Engineer: The target is an invasion associated locus B family protein from Paracoccaceae.

Target sequence: MLAFVATCLAAAWAAPAAADPPGHRGGTAPERFLDWRMDCPEGACAISTRVLGAGGREVLRLGVSGAGERALVIATPLPLFLPDGVDLALGAGIKRQVPWRSCSASSGTCEARLPLDAETLAALRRERGGTVTLTLIEDQPVRIGFSLMGFTGALRALGPAAVTSGP

Starting binder: SIERQFWAELAQAAIGAKDDKELMEKADEVAEKFLKKNAGKVSEEQKKEIEKMKEQFKEILKEREKAKQ

A model of the two together, with the target as the first chain:
């Protein structure tokens, strides 16, 4: 008649953490919002959309992290002419030129980061899509369209910003 | 210009390729087809320039592949 030890430890997944480098997929299926989706790998949520080229490669990805200052991250694996950065257009009224911030040697993917002011965020919620103009090697501009269908719903699901300078 | 038209075709191949390895192969095909299509419109000097542009493009892709290690 020795003691029964019933220790029930719920192995809860960790609470959302600060922004960290994304590089691994989450465990469960992502939540979809039309052309946008939310993924929460290791509890760090982000929303994104992607554009596939004819060969099936993801030629463009746009995303917003749930942690830290709200910014639109623009990523591409295409062979860039880096000095020109990337041009974002949202309808007739919003045009932003964003420098490339970093590139991953292992994936060949470069990222640009646009902090979201109120004007840009309003355009992302209002428009059905936008365009990105990339400069490929040898100064060749390429225009890629992307969808904003589901962006507002995805952003709402991501939750409010960490009460920073965002809208 | 004929050189700008060639770059535009390489850029389209980059969008359509599934990776940089396939793009290197496509670059050879793009150049060959482009020179055949424009045979009456390009000088020998322009033909040499297009071949040089193709090789420069492929060298950049090779450096990108090397960096992935």
């Amino acid at each position: 008649m020795l003691a029964f030890v019933a220790t029930c430890l719920a192995a809860a997944w960790a609470a959302p953490a600060a922004a960290d480098p994304p590089g691994h997929r989450g465990g469960t299926a992502p939540e979809r919002f039309l052309d946008w989706r939310m993924d929460c790998p290791e509890g760090a949520c982000a929303i994104s959309t992607r554009v596939l080229g004819a060969g099936g490669r993801e030629v463009l990805r746009l995303g917003v992290s749930g942690a830290g200052e709200r910014a639109l991250v623009i990523a591409t694996p295409l062979p860039l002419f880096l000095p020109d950065g990337v041009d974002l257009a949202l309808g007739a009224g919003i045009k932003r030129q964003v420098p490339w911030r970093s590139c991953s040697a292992s994936s060949g993917t470069c990222e640009a980061r646009l902090p979201l002011d109120a004007e840009t965020l309003a355009a992302l919620r209002r428009e059905r899509g936008g365009t990105v103009t990339l400069t490929l090697i040898e100064d060749q501009p390429v225009r890629i369209g992307f969808s904003l269908m589901g962006f507002t719903g995805a952003l709402r699901a991501l939750g409010p910003a960490a009460v920073t300078s965002g809208p | 210009s004929i050189e700008r038209q060639f770059w535009a075709e390489l850029a389209q191949a980059a969008i359509g390729a599934k990776d940089d390895k396939e793009l290197m192969e496509k670059a050879d095909e793009v150049a060959e087809k482009f020179l055949k299509k424009n045979a009456g419109k390009v000088s020998e000097e322009q033909k040499k320039e297009i071949e040089k542009m193709k090789e420069q493009f492929k060298e950049i892709l090779k450096e990108r592949e090397k960096a992935k290690q």

Analyst: All structures and binding changes here are computed predictions, unconfirmed by measurement.

Engineer: The first step changes the binder's alanine 17 to tryptophan. This loop residue grazes target Arg57. What happens?

Analyst: Computed binding goes down sharply, and no reliable bound arrangement emerges. The loop may lack room for so large a ring. The starting binder remains the parent sequence.

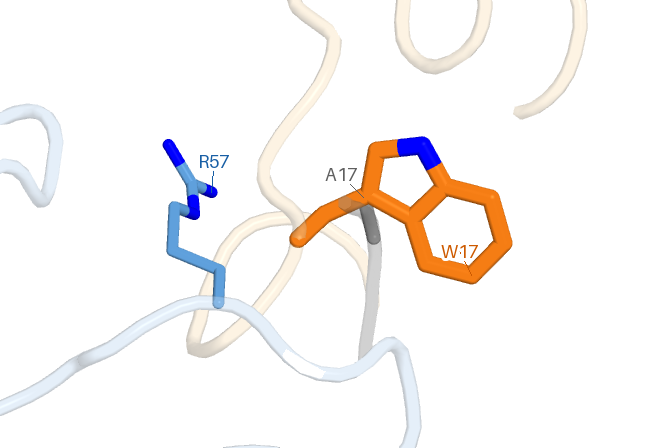
Alanine 17 to tryptophan, overlaid on the parent's pose near target Arg57, with the old side chain gray, the new one orange and target residues blue. Only one of the repeated predictions is pictured each time, with dashes for its possible hydrogen bonds; the description keeps to bonds found in a majority of the models.

Engineer: What about glycine 16 to aspartate in helix 1? Its backbone hydrogen-bonds to that of target Gly55.

Analyst: Computed binding goes up, and Asp16 joins the parent sequence. It keeps the hydrogen bond and also rests against target Ala54, so a short side chain probably adds contact that glycine cannot.

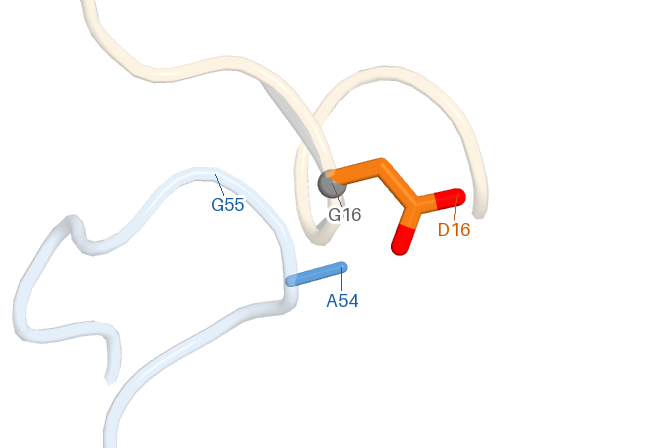
Glycine 16 to aspartate, with target Ala54 and Gly55.

Engineer: And leucine 23 to alanine in helix 2, where leucine brushes target Arg57 and Pro79?

Analyst: That is predicted to be strongly deleterious and is dropped. The binder's placement becomes uncertain. Such light contacts hardly explain it, though leucine may support the binder's own fold.

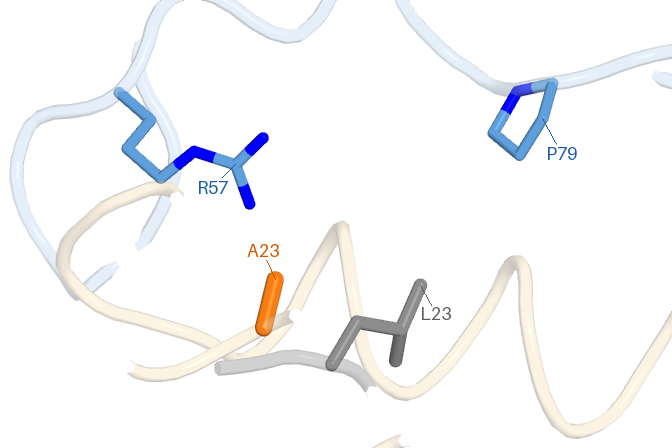
Leucine 23 to alanine, with target Arg57 and Pro79.

Engineer: Next come alanine 14 to tyrosine, aspartate 19 to glutamine and aspartate 20 to glutamate. All meet target Arg57: Ala14 through a backbone hydrogen bond, loop residue Asp19 lightly, and Asp20 through a salt bridge.

Analyst: Together they are predicted to destabilize the complex greatly, so the parent sequence stands. No dependable pose results. Tyrosine could crowd the site, or the longer glutamate could misalign the salt bridge, but their effects can't be separated.

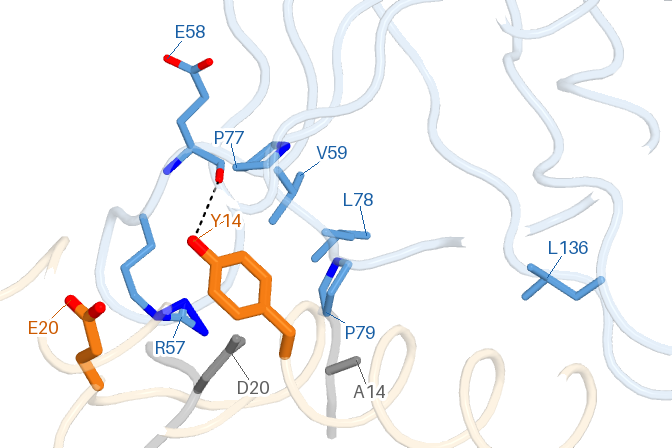
Alanine 14 to tyrosine and aspartate 20 to glutamate, with target residues including Arg57, Val59 and Pro79.

Engineer: How does arginine 4 to serine fare? It sits in helix 1, just reaching target Gln140.

Analyst: Computed binding falls steeply, so Arg4 stays. The variant has no clear docking position, which that faint contact doesn't explain.

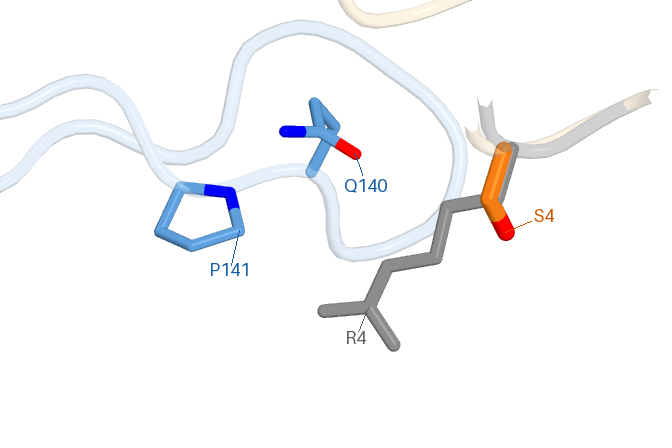
Arginine 4 to serine, overlaid on the parent's pose near target Gln140 and Pro141.

Engineer: Take alanine 17 to glutamine with, in helix 3, glutamine 56 to methionine and phenylalanine 57 to alanine. On the target, Ala17 skims Gly55 and Arg57, Gln56 skims Phe81, and Phe57 lies against Ile137.

Analyst: The set is predicted to be highly deleterious and is discarded. The binding geometry is unresolved. Losing the ring's hydrophobic contact is a plausible cause, but this step doesn't isolate it.

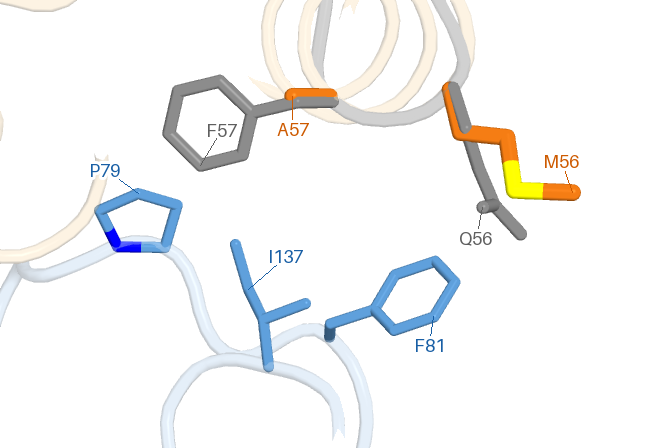
Phenylalanine 57 to alanine and glutamine 56 to methionine, overlaid on the parent's pose near target Pro79, Phe81 and Ile137.

Engineer: What of arginine 64 to phenylalanine in helix 3? Arg64 leans on target Pro79 and hydrogen-bonds to the target backbone at Pro77 and Gly108, near the like-charged Arg57.

Analyst: Computed binding goes far down, and Arg64 is retained. No trustworthy pose appears. Phenylalanine removes the possible repulsion, but its ring cannot donate those hydrogen bonds, which likely matter more.

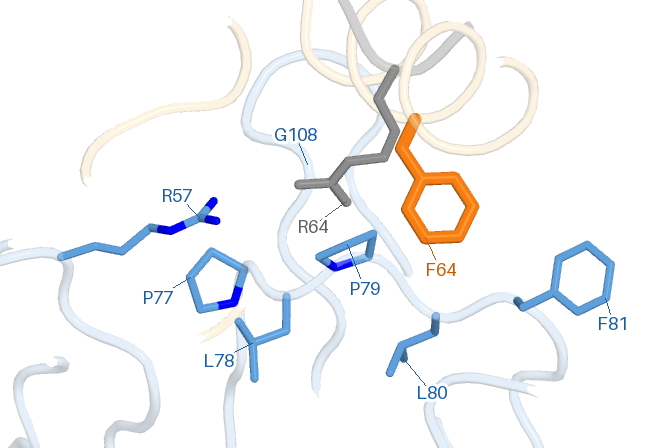
Arginine 64 to phenylalanine, overlaid on the parent's pose near target Arg57, Pro77, Pro79 and Gly108.

Engineer: Now alanine 11 to tryptophan, leucine 23 to methionine and arginine 64 to valine. Ala11, in helix 1, grazes target Leu136 and Val142, and the others sit as before.

Analyst: A large destabilization is predicted, so none is kept. The binder finds no settled position. Crowding at 11 or lost hydrogen bonds at 64 could contribute.

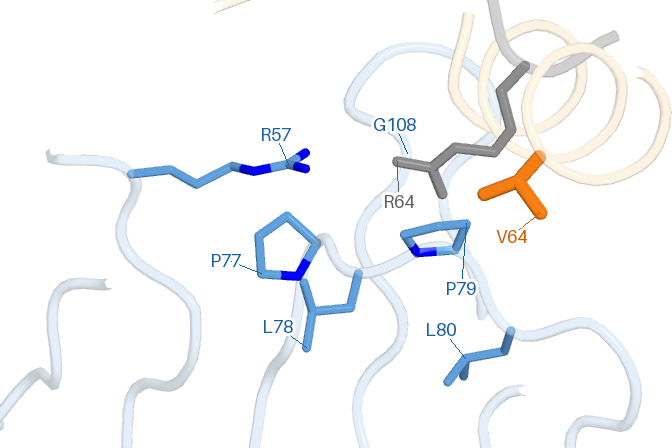
Arginine 64 to valine, overlaid on the parent's pose near target Arg57, Pro77, Pro79 and Gly108.

Engineer: And glutamine 56 to isoleucine alone, at the light contact with target Phe81?

Analyst: It is predicted to be very deleterious, leaving the parent sequence unchanged. The pose is uncertain and the contacts offer little explanation. A beta-branched residue may suit the helix poorly.

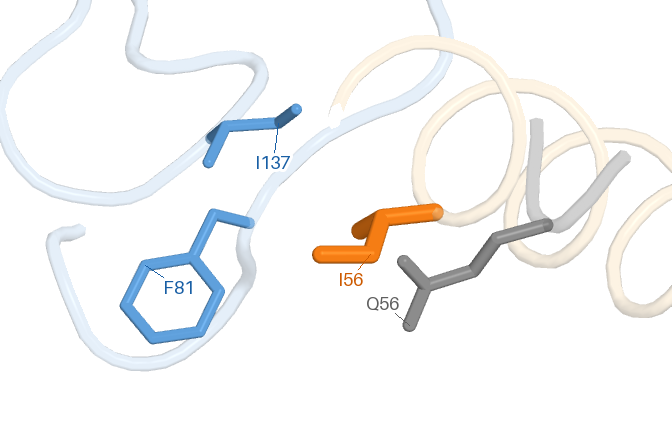
Glutamine 56 to isoleucine, with target Phe81 and Ile137.

Engineer: This step combines aspartate 16 to glutamate, leucine 23 to serine and lysine 68 to tyrosine. Asp16 and Leu23 have their earlier contacts, while Lys68, late in helix 3, brushes target Ala105 through Gly108.

Analyst: Computed binding drops heavily, and all three are set aside. There is no reliable structure to interpret. Shrinking Leu23 again is one suspect, though any of them could contribute.

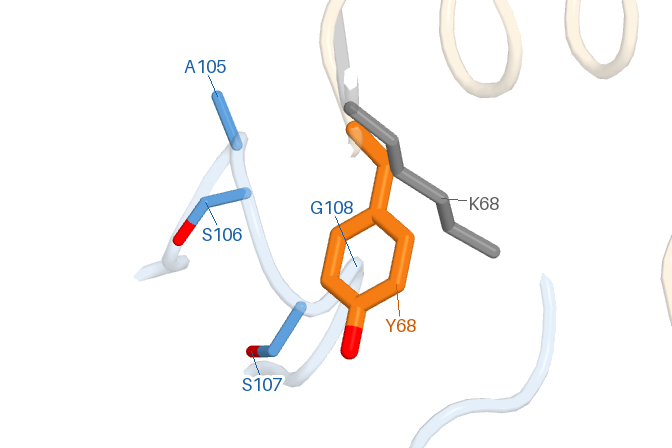
Lysine 68 to tyrosine, overlaid on the parent's pose near target Ala105 through Gly108.

Engineer: What does aspartate 16 to leucine do, where aspartate meets target Ala54 and Gly55?

Analyst: It is predicted to destabilize the complex severely, so Asp16 stays. The placement becomes doubtful. Since aspartate outperforms both glycine and leucine, this spot seems to prefer a short, polar side chain.

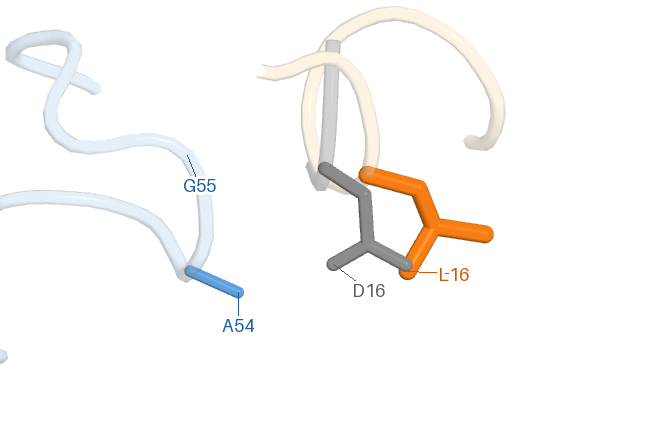
Aspartate 16 to leucine, with target Ala54 and Gly55.

Engineer: And isoleucine 60 to alanine? This helix 3 residue presses against target Phe81.

Analyst: Computed binding goes down a long way, and Ile60 is kept. No convincing pose remains. Alanine is probably too small to maintain the hydrophobic packing.

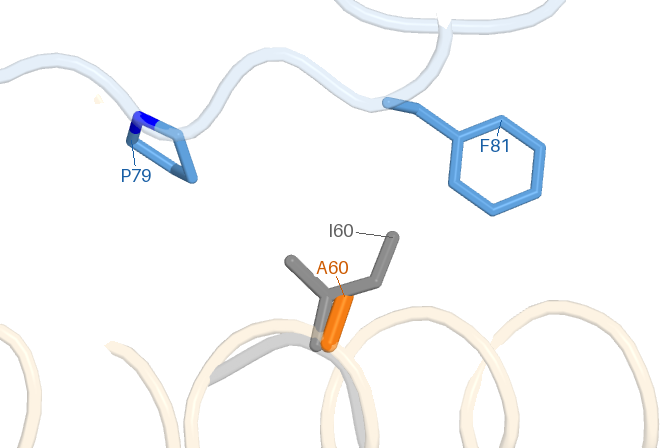
Isoleucine 60 to alanine, overlaid on the parent's pose near target Pro79 and Phe81.

Engineer: How about lysine 68 to methionine, at its glancing contact with target Ala105 through Gly108?

Analyst: The mutation is predicted to be strongly deleterious and isn't adopted. Met68 settles against target Gly108, so the contacts don't explain the loss. Lysine's charge may suit this edge better.

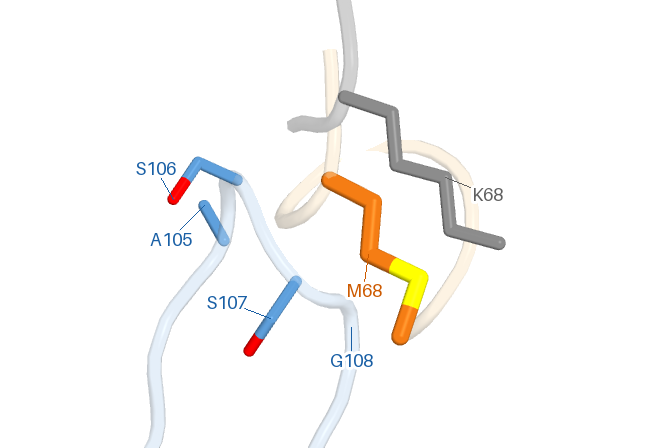
Lysine 68 to methionine, with target Ala105 through Gly108.

Engineer: Then arginine 64 to asparagine, where arginine covers target Pro79 and bonds to the nearby backbone?

Analyst: Computed binding falls sharply, so the parent sequence holds. The bound arrangement is unclear. Asparagine can donate hydrogen bonds, which suggests that arginine's reach or charge is also needed.

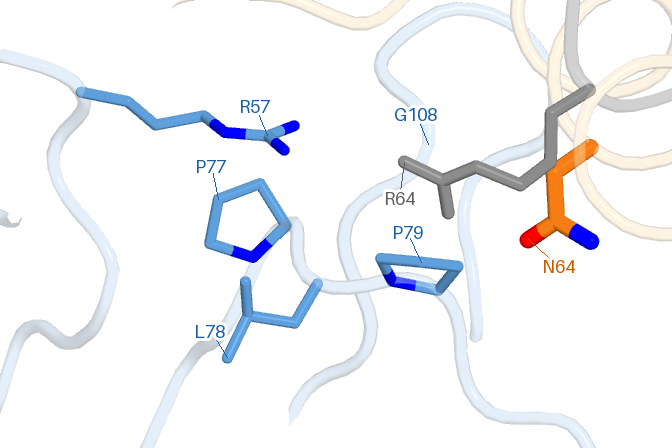
Arginine 64 to asparagine, overlaid on the parent's pose near target Arg57, Pro77, Pro79 and Gly108.

Engineer: What about tryptophan 7 to lysine in helix 1? The ring lies against target Ile137, Glu138 and Gln140.

Analyst: That is predicted to be beneficial, and Lys7 enters the parent sequence. It still contacts Ile137 and Gln140 and hydrogen-bonds to the Glu138 backbone, while binder Leu10 gains contact with Ile137. A slender, positive side chain may suit this acidic loop and let the helix sit closer.

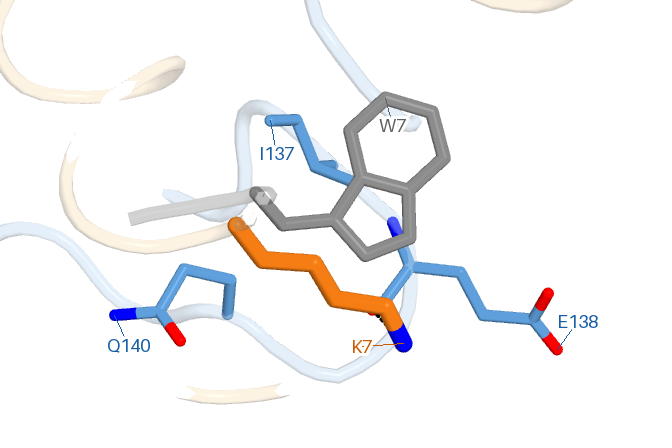
Tryptophan 7 to lysine, with target Ile137, Glu138 and Gln140.

Engineer: With those contacts in place, what does lysine 7 to valine do?

Analyst: Computed binding goes down, so Lys7 stays. Val7 still meets target Ile137 and Gln140, and binder Ala8 now reaches Gln140, but the hydrogen bond is gone. Packing apparently doesn't replace lysine's charged tip.

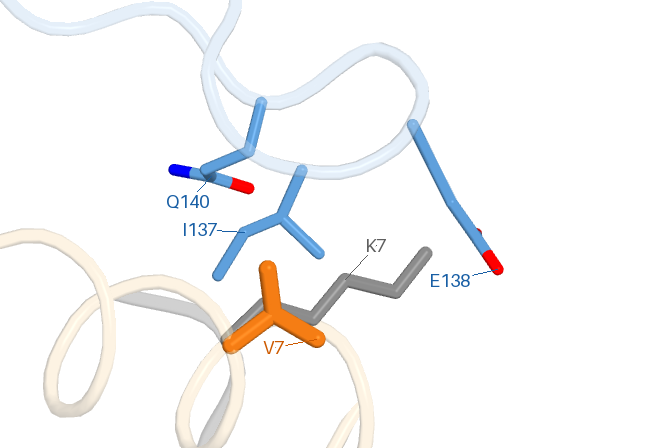
Lysine 7 to valine, with target Ile137, Glu138 and Gln140.

Engineer: Consider isoleucine 15 to methionine, methionine 24 to isoleucine and glutamine 56 to lysine. Ile15, in helix 1, rests on target Val142 and Ile144. The others, in helices 2 and 3, have no persistent target contact in this parent.

Analyst: The combination is predicted to stabilize the complex and is carried forward. Met15 keeps those contacts and adds target Val59, while Ile24 and Lys56 make no lasting contact. Binder Lys7 loses its Glu138 hydrogen bond and Gln140 packing. Methionine may fill the hydrophobic patch better, but no mutation can be credited alone.

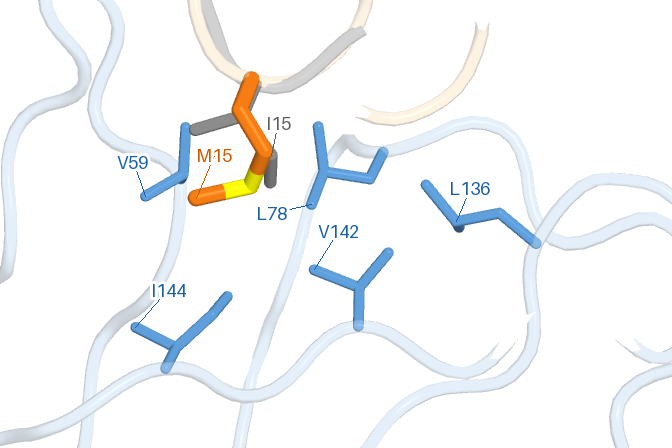
Isoleucine 15 to methionine, with target residues including Val59, Val142 and Ile144.

Engineer: Which design is best overall?

Analyst: The one from that step, with a confidently modelled interface and computed binding far above the start. It carries Lys7, Met15, Asp16, Ile24 and Lys56.

Final binder: SIERQFKAELAQAAMDAKDDKELIEKADEVAEKFLKKNAGKVSEEQKKEIEKMKEKFKEILKEREKAKQ

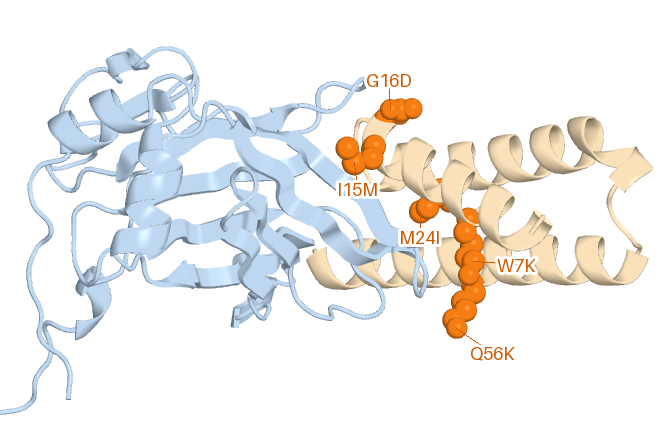
The final complex, with the target pale blue, the binder pale orange and side chains that differ from the start as orange spheres.

Engineer: What does this target want from a binder?

Analyst: The predictions favor hydrophobic packing bordered by polar contacts. Binder Leu10 and Phe57 cover target Ile137, binder Phe57 and Leu61 cover target Pro79, and a flexible, nonpolar Met15 spans target Val59, Val142 and Ile144.

Around these, they favor lysine at 7, which ends up in a salt bridge with target Asp139, a short aspartate at 16 beside target Ala54 and Gly55, and arginine at 64 reaching the target's Pro77 backbone. Binder Ala14 and Asp20 hold target Arg57 through a backbone hydrogen bond and a salt bridge.

They disfavor leucine at 16, a bulky ring at 17, trimming Leu23 or Ile60, and replacing Arg64. Light contact doesn't make a position free to change: serine at 4, isoleucine at 56 and methionine at 68 each lower computed binding sharply.